Nanobody mutants against a Corynebacterium Asp23/Gls24 family envelope stress response protein

The surface that the nanobody covered on this Asp23/Gls24 family protein ran from an N-terminal helix, across neighbouring strands and a tyrosine-rich turn, to the C-terminal tail. All structures and binding outcomes below were computed, and none was checked by experiment.

Target sequence: MSTPRPSGLPNLPSYESAQALAEKILGIDGVAELRGGRFGEVALLYPRHKVIGLRLDDAQGHQTLEVNVAAYYGYSLTDLAQSIVAAVTDSGLCDAASIDVVVSDVVKLTQL

Starting nanobody: EVQLVESGGGLVQPGGSLRLSCAASGRIFGINVMAWYRQAPGKGRELVAGIIGRDKLVYADSVKGRFTISRDNAKNTLYLQMNSLRPEDTAVYYCVAHQPPPVVPEDFPKPVINYWGQGTLVTVSS

Predicted complex (target, then binder):
């Protein structure tokens, strides 16, 4: 059995706020999908819902938000990550230092 | 659901021009790719041209300099201007839209959704 976390739990956003953020991220040029990780582990979980591609993580008492995406080929991944960070910070969910962007796949149109 | 309706195909002489249109309707919010693919007789489908996001254009090498893809966002219509047509361009041309899956409960698995039109035939022949 794991011990209780030593710091306050991160504030889970409402399902509606998480949905809005996910839709905003999916609207960023270069983002193809939100991805749930190899085993479906990247998600925000609610009693009857989930939002795939966003995950709260706690390291050393600091809440981080993972954003996991597939990107279209030909975009600067650094610029894409910065755009995603801006979308999250503009949503008010957390500051930029608490955001971890993972680009887990690159999609080419020739593969459609 | 997204519906795509192509138009503008037909018979044209080598060196001629055609303009294809693709009208998109339905739940079109969130479409992040629109593209043209083609399938020549006896061959597989291949990418012709696409628009990713707002303005990233992709063209097959075989059509660069001859074809121009564009989109009118107010009309939700994708265009393909085809100039300097060659017999090798003869094919059925398909409009394709790529929409990320909606953010909904119990949404697994979550592949991108590709919508295809019925196609429009382009024949380049004397």
């Amino acid at each position: 059995m794991s011990t209780p976390r030593p710091s306050g739990l991160p504030n889970l956003p409402s399902y509606e706020s998480a949905q809005a953020l996910a839709e905003k991220i999916l609207g960023i040029d270069g983002v193809a999908e939100l991805r749930g990780g190899r085993f479906g582990e990247v998600a925000l979980l609610y009693p009857r819902h989930k939002v795939i591609g966003l995950r709260l993580d706690d390291a050393q008492g600091h809440q981080t938000l993972e954003v996991n995406v597939a990107a279209y080929y030909g975009y600067s991944l650094t610029d894409l990550a910065q755009s995603i960070v801006a979308a999250v910070t503009d949503s008010g969910l957390c500051d930029a230092a608490s955001i971890d962007v993972v680009v887990s796949d690159v999609v080419k149109l020739t593969q459609l | 659901e997204v519906q795509l309706v192509e138009s503008g195909g037909g018979l044209v002489q080598p060196g001629g021009s055609l303009r294809l249109s693709c009208a998109a309707s339905g739940r079109i919010f969130g479409i992040n790719v629109m593209a043209w693919y083609r399938q020549a007789p006896g061959k597989g489908r291949e990418l012709v041209a696409g628009i990713i996001g707002r303005d990233k254009l992709v063209y097959a090498d075989s059509v660069k300099g001859r074809f121009t893809i564009s989109r009118d966002n107010a009309k939700n219509t994708l265009y393909l201007q085809m100039n300097s047509l060659r017999p090798e361009d003869t094919a059925v041309y398909y409009c394709v839209a790529h929409q990320p899956p909606p953010v909904v409960p119990e949404d697994f698995p979550k592949p991108v959704i590709n919508y295809w039109g019925q196609g429009t035939l382009v024949t380049v022949s004397s």

Residues are numbered sequentially along each chain, without an antibody numbering scheme. Each mutant was compared with its parent, the best design up to that point.

1. K56Y/V103T/V112A changed three binder residues: K56 in CDR2 lay against target G74 and Y75, V103 in CDR3 touched target Q19, A22 and V51, and V112 met target E33. Predicted binding was far weaker. No reliable complex emerged, and the loss could not be assigned to any one mutation.

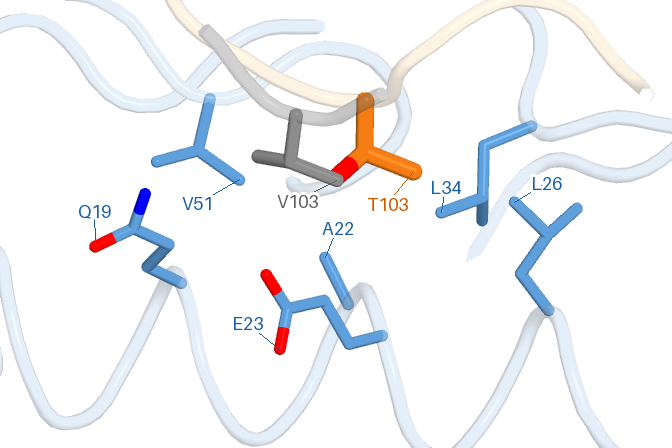
V103T is shown with the old side chain gray, the new one orange and target residues, including Q19, A22 and V51, blue. In every panel, a dashed line is a polar contact in that particular model; some don't hold up in repeat predictions, and the text doesn't count them.

2. V104W enlarged a CDR3 valine that only grazed target Y15 and K50. The modelled interaction got weaker. The tryptophan contacted target K50 and I52 and formed a backbone hydrogen bond with K50, but binder N32 lost its hydrogen bond to target Y72, and binder Y37 its packing on target L112. Accommodating the large ring may have disturbed these distant contacts.

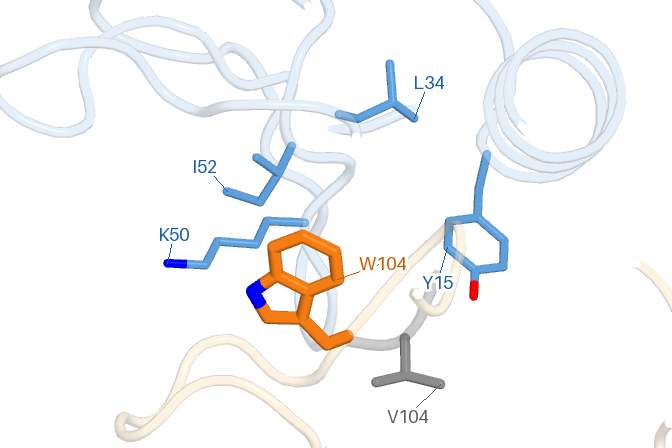
V104W is shown beside target Y15, L34, K50 and I52.

3. N32K/I52S/N114V touched all three CDRs. Binder N32 had hydrogen-bonded to target V31 and Y72, binder I52 had rested on target Y72, Y75 and L109, and N114 had brushed target L112. The mutant was predicted to bind far more weakly and could not be placed with confidence. Changing two partners of target Y72 at once was a plausible cause.

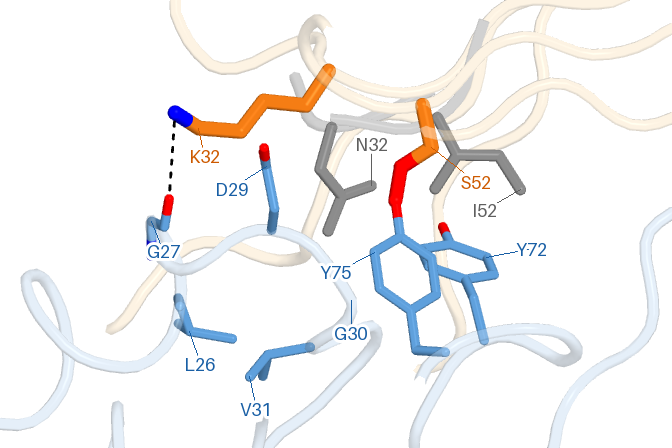
N32K and I52S are shown with target D29, V31, Y72 and Y75.

4. V33A trimmed a CDR1 valine that sat against target Y72 and L109. Predicted binding was far stronger, and this mutant became the parent. The alanine kept only the Y72 contact, while binder framework residue Y37 gained hydrogen bonds to the backbone of target T110 and L112. Although some contacts elsewhere were lost, the smaller side chain probably let the target's tail settle against the framework.

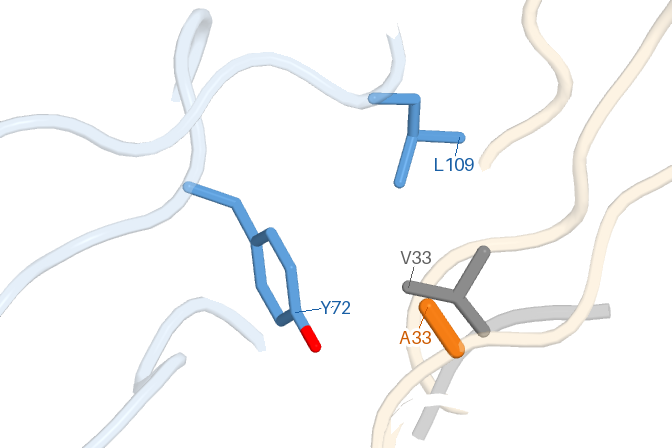
V33A is shown next to target Y72 and L109.

5. G50V added a side chain to a CDR2 glycine in marginal contact with target L109. The modelled interaction got much weaker, leaving no dependable pose. Valine may have taken up room needed by the target's tail.

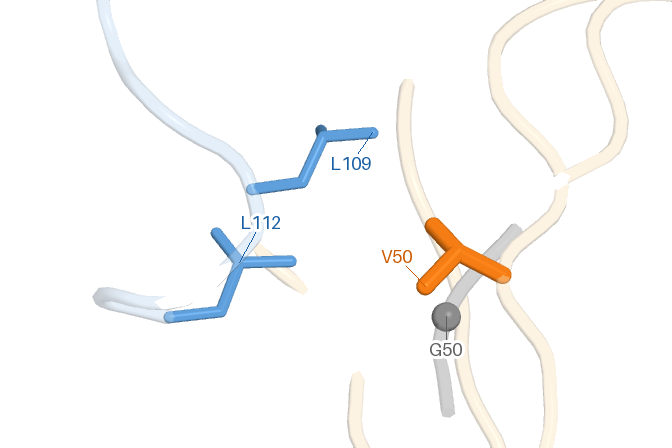
G50V is shown with target L109 and L112.

6. K56V replaced the binder lysine lying along target G74 and Y75. This mutant was predicted to bind far more weakly, and its position on the target was uncertain. A short side chain perhaps could not cover that loop as lysine's long, flexible one did.

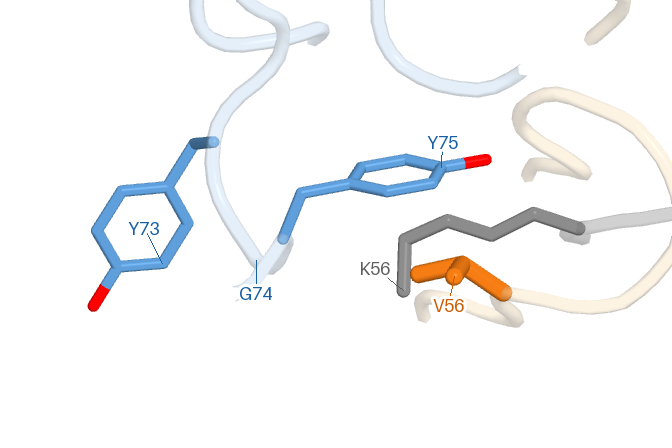
K56V is shown near target Y73, G74 and Y75.

7. In N32W/V96F/V103Q, the original N32 had hydrogen-bonded to the backbone of target V31 and A32, V96 had touched target L112, and V103 had met target Y15 and Q19. Predicted binding was weaker. F96 retained its contact, but W32 and Q103 made only glancing ones, and binder Y37 lost two hydrogen bonds to the tail. The missing polar contacts probably contributed.

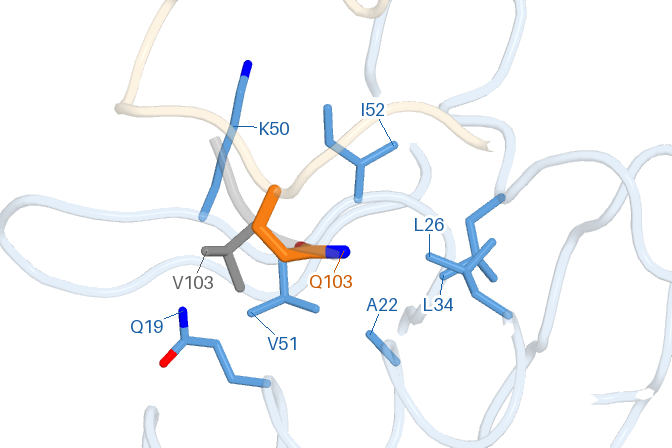
V103Q is shown among target Q19, A22, L34, K50, V51 and I52.

8. P102I replaced a CDR3 proline resting on target helix residues A22 and E23. Predicted binding was about the same, so the parent was kept. Isoleucine also reached target L26 and made a backbone hydrogen bond with target I52. Unlike proline, it had a backbone NH to offer, yet the extra contacts brought no clear benefit.

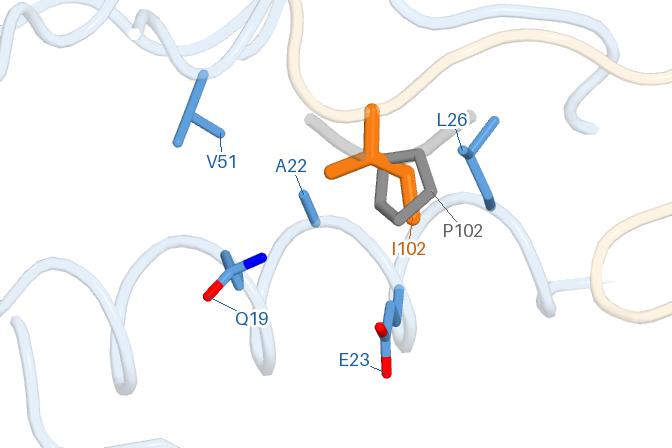
P102I is shown against target A22, E23 and L26.

9. P102V put a smaller branched residue in place of the same proline on target A22 and E23. The modelled interaction was essentially unchanged. Valine added target L26 and L34 and the same backbone bond, suggesting that contact at this position was not limiting.

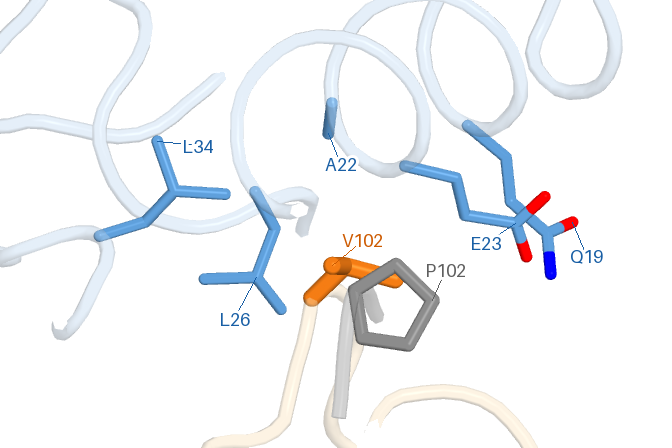
P102V is shown with target A22, E23, L26 and L34.

10. N32W/G53H/V103I altered the asparagine bonded to target V31 and A32, a CDR2 glycine just touching target D29, and the valine on target Y15 and Q19. Predicted binding became far weaker, with no trustworthy complex to inspect. Two bulky rings may have crowded the target loop around D29, though neither was tested alone.

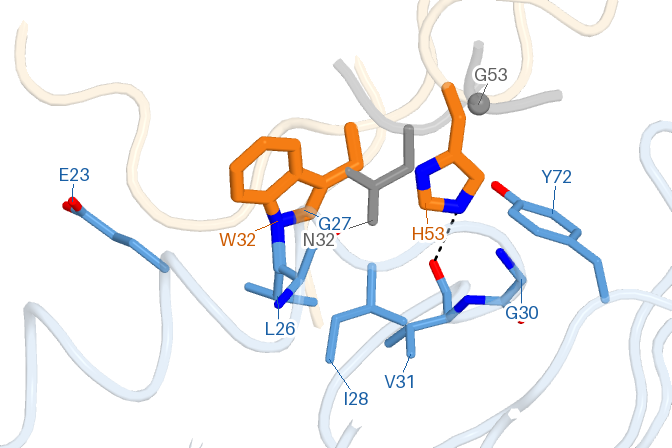
G53H and N32W are shown near target L26, G27, V31 and Y72.

11. I52F/V103L/N114M enlarged three binder residues: I52 on target Y72, Y75 and L109, V103 on target Y15 and Q19, and N114 on target L112. The modelled interaction got far weaker. The nanobody shifted, with F52 reaching target Y73 and K108, L103 moving to target A22, E23 and L26, and M114 meeting target L109. The added bulk likely caused the shift, in which binder N32 lost both bonds to the target backbone.

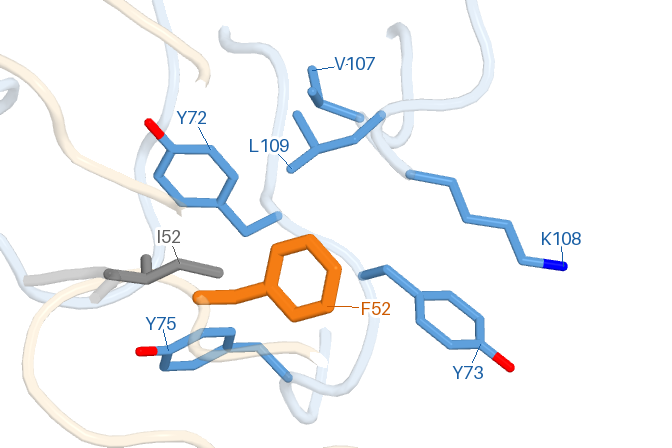
I52F is shown among target Y72, Y73, Y75, K108 and L109.

12. N32F/K56L/P105E replaced the asparagine bonded to target V31 and A32, the lysine on target G74 and Y75, and a CDR3 proline skimming target R48, H49 and K50. The mutant was predicted to bind much more weakly. L56 preserved its packing and E105 formed a salt bridge with target K50, but F32 scarcely reached target Y72. The new charge pair apparently could not offset the losses, which included binder P102's hold on the helix.

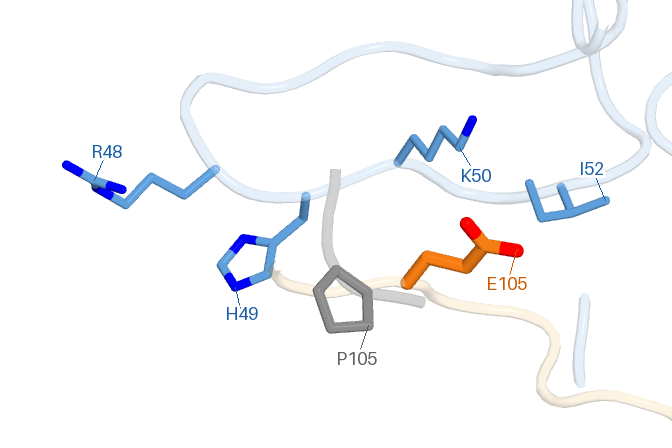
P105E is shown beside target R48, H49, K50 and I52.

13. V103F placed an aromatic ring where valine had touched target Y15 and Q19. Predicted binding was much weaker. The ring lay on target Q19, A22 and E23, while binder N32 lost its bond to target A32 and binder Y37 let go of target L112. Extra bulk against the helix may have pushed the rest of the interface out of alignment.

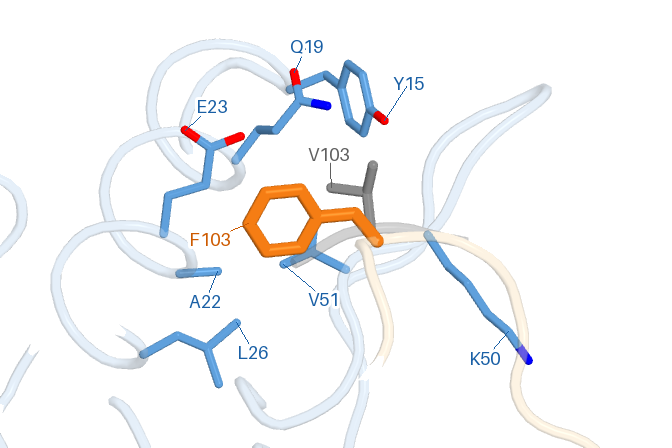
V103F is shown with target Y15, Q19, A22 and E23.

14. P105S exchanged the proline at the edge of target R48, H49 and K50 for a small polar residue. The modelled interaction hardly changed. Serine only brushed R48 and H49, so the proline ring seemed dispensable.

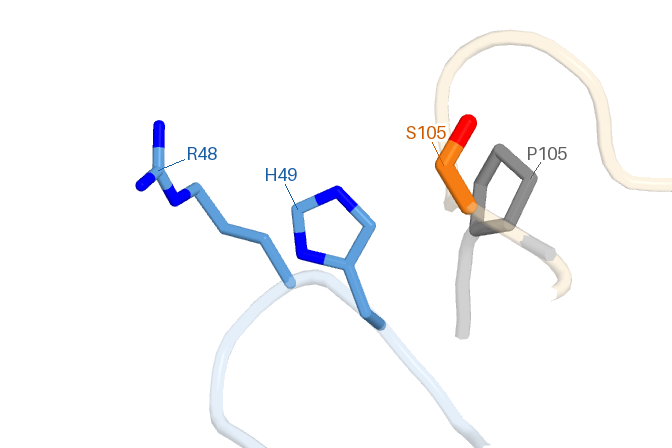
P105S is shown next to target R48 and H49.

15. P105D introduced a negative charge at the same proline, loosely adjoining target R48, H49 and K50. This mutant was predicted to bind about as tightly as the parent. Aspartate formed no salt bridge despite the basic residues nearby, perhaps because it remained too peripheral.

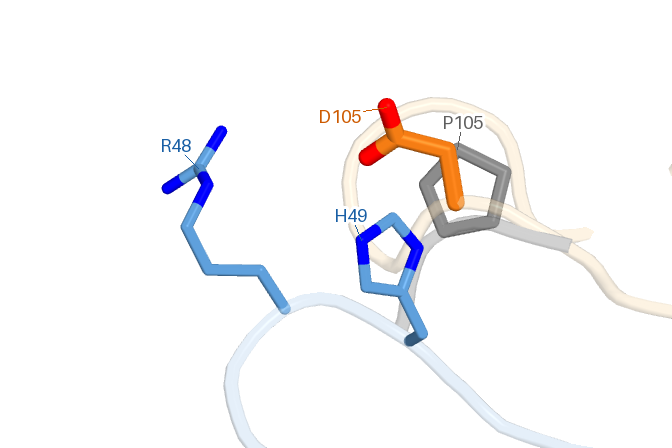
P105D is shown with target R48 and H49.

16. I113A shortened a CDR3 isoleucine that leaned on target E33. The modelled interaction got far weaker, and no convincing binding arrangement remained. A single contact hardly explained so large an effect; the isoleucine may also have supported the shape of CDR3.

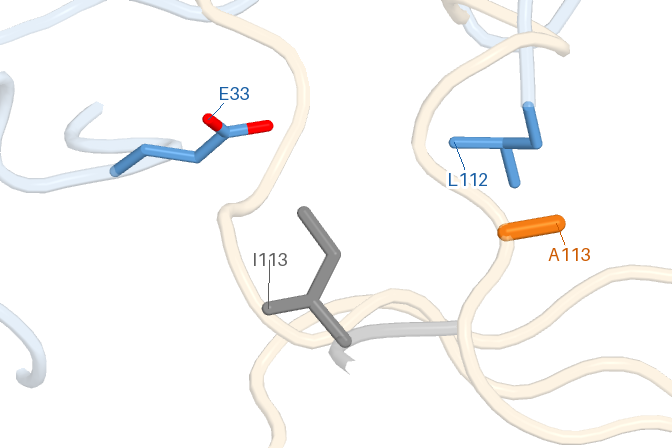
I113A is overlaid on the parent's pose, with target E33 and L112.

17. I52L/P102A/V104I changed binder I52 on target Y72, Y75 and L109, P102 on target A22 and E23, and V104, which in this parent touched target K50 and I52 and paired with the K50 backbone. Predicted binding stayed level. All these contacts survived, and A102 added a backbone bond with target I52. The modest nonpolar swaps presumably preserved the fit.

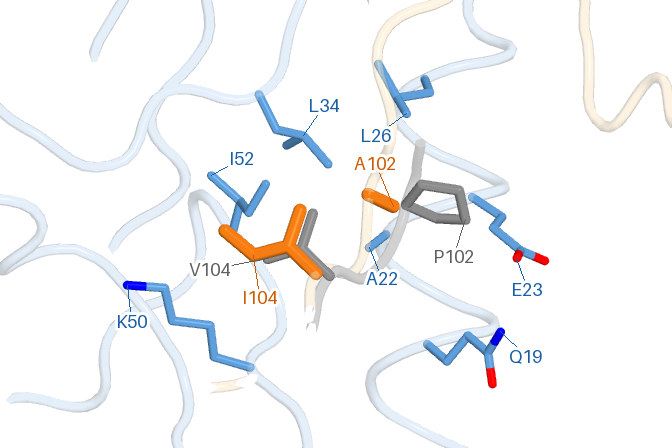
P102A and V104I are shown with target A22, E23, K50 and I52.

18. F29S/P101L/P105T involved binder F29, which had no persistent target contact, P101, which grazed target L26, and P105, near target R48, H49 and K50. The mutant was predicted to bind more tightly and became the parent. S29 and L101 gained no contacts, but T105 settled on target H49. Binder R54 gained a salt bridge with target D29 and binder N32 a hydrogen bond to target Y72, while binder H98 left Y72 and bonded to the backbone of target A32. A small loop rearrangement may have been responsible, but no mutation could be credited individually.

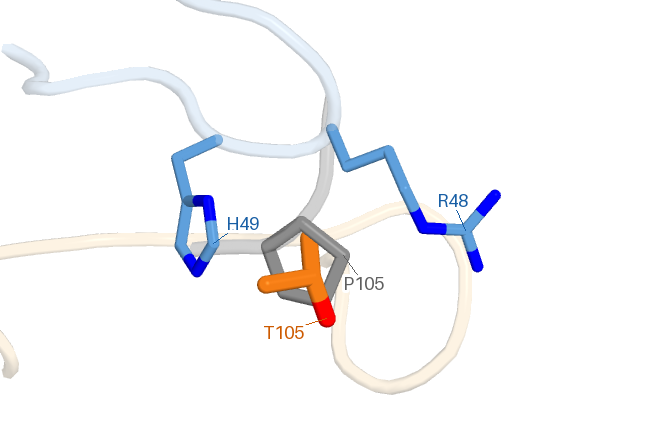
P105T is shown beside target R48 and H49.

19. K56T/P100N/E106D replaced the lysine on target G74 and Y75, a CDR3 proline against target L26, A32 and E33, and a glutamate without lasting target contact. Predicted binding was weaker. T56 hydrogen-bonded to target Y75 but left G74, N100 lost target A32, and D106 just reached target R48. Reduced packing at binder positions 56 and 100 was a possible cause.

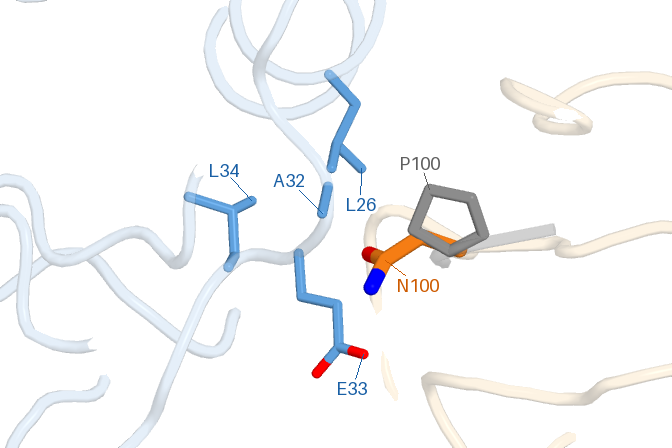
P100N is shown among target L26, A32, E33 and L34.

The best design overall was mutant 18, which carried F29S/V33A/P101L/P105T. Its interface was modelled with confidence, and it was predicted to bind far more tightly than the starting nanobody.

Final sequence: EVQLVESGGGLVQPGGSLRLSCAASGRISGINAMAWYRQAPGKGRELVAGIIGRDKLVYADSVKGRFTISRDNAKNTLYLQMNSLRPEDTAVYYCVAHQPLPVVTEDFPKPVINYWGQGTLVTVSS

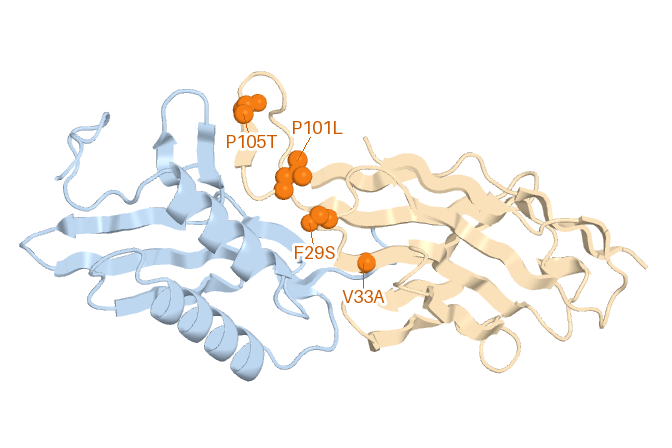
The whole final complex is shown with the target pale blue, the binder pale orange and side chains that differ from the start as orange spheres.

Around target Y72, Y75 and the tail from L109 to L112, the predictions favored small binder residues, A33 and G50, with binder Y37 hydrogen-bonding to the tail's backbone. They also favored an aliphatic isoleucine or leucine at binder position 52 and lysine at 56. Binder N32 linked the target backbone to Y72, and every mutant replacing it had weaker predicted binding, although each carried other mutations too.

Along the target's helix and strands, the predictions favored compact nonpolar CDR3 residues: P100, V103, valine or isoleucine at 104, V112 and I113. Single mutants supported this at 103, 104 and 113, whereas 100 and 112 were changed only in combinations. Binder positions 102 and 105 tolerated several side chains. The changes to avoid were large aromatic rings at 103 or 104, added bulk at 50, and shortening of K56 or I113. New local contacts generally counted for little in the models when binder N32 or Y37 lost its hold on the target.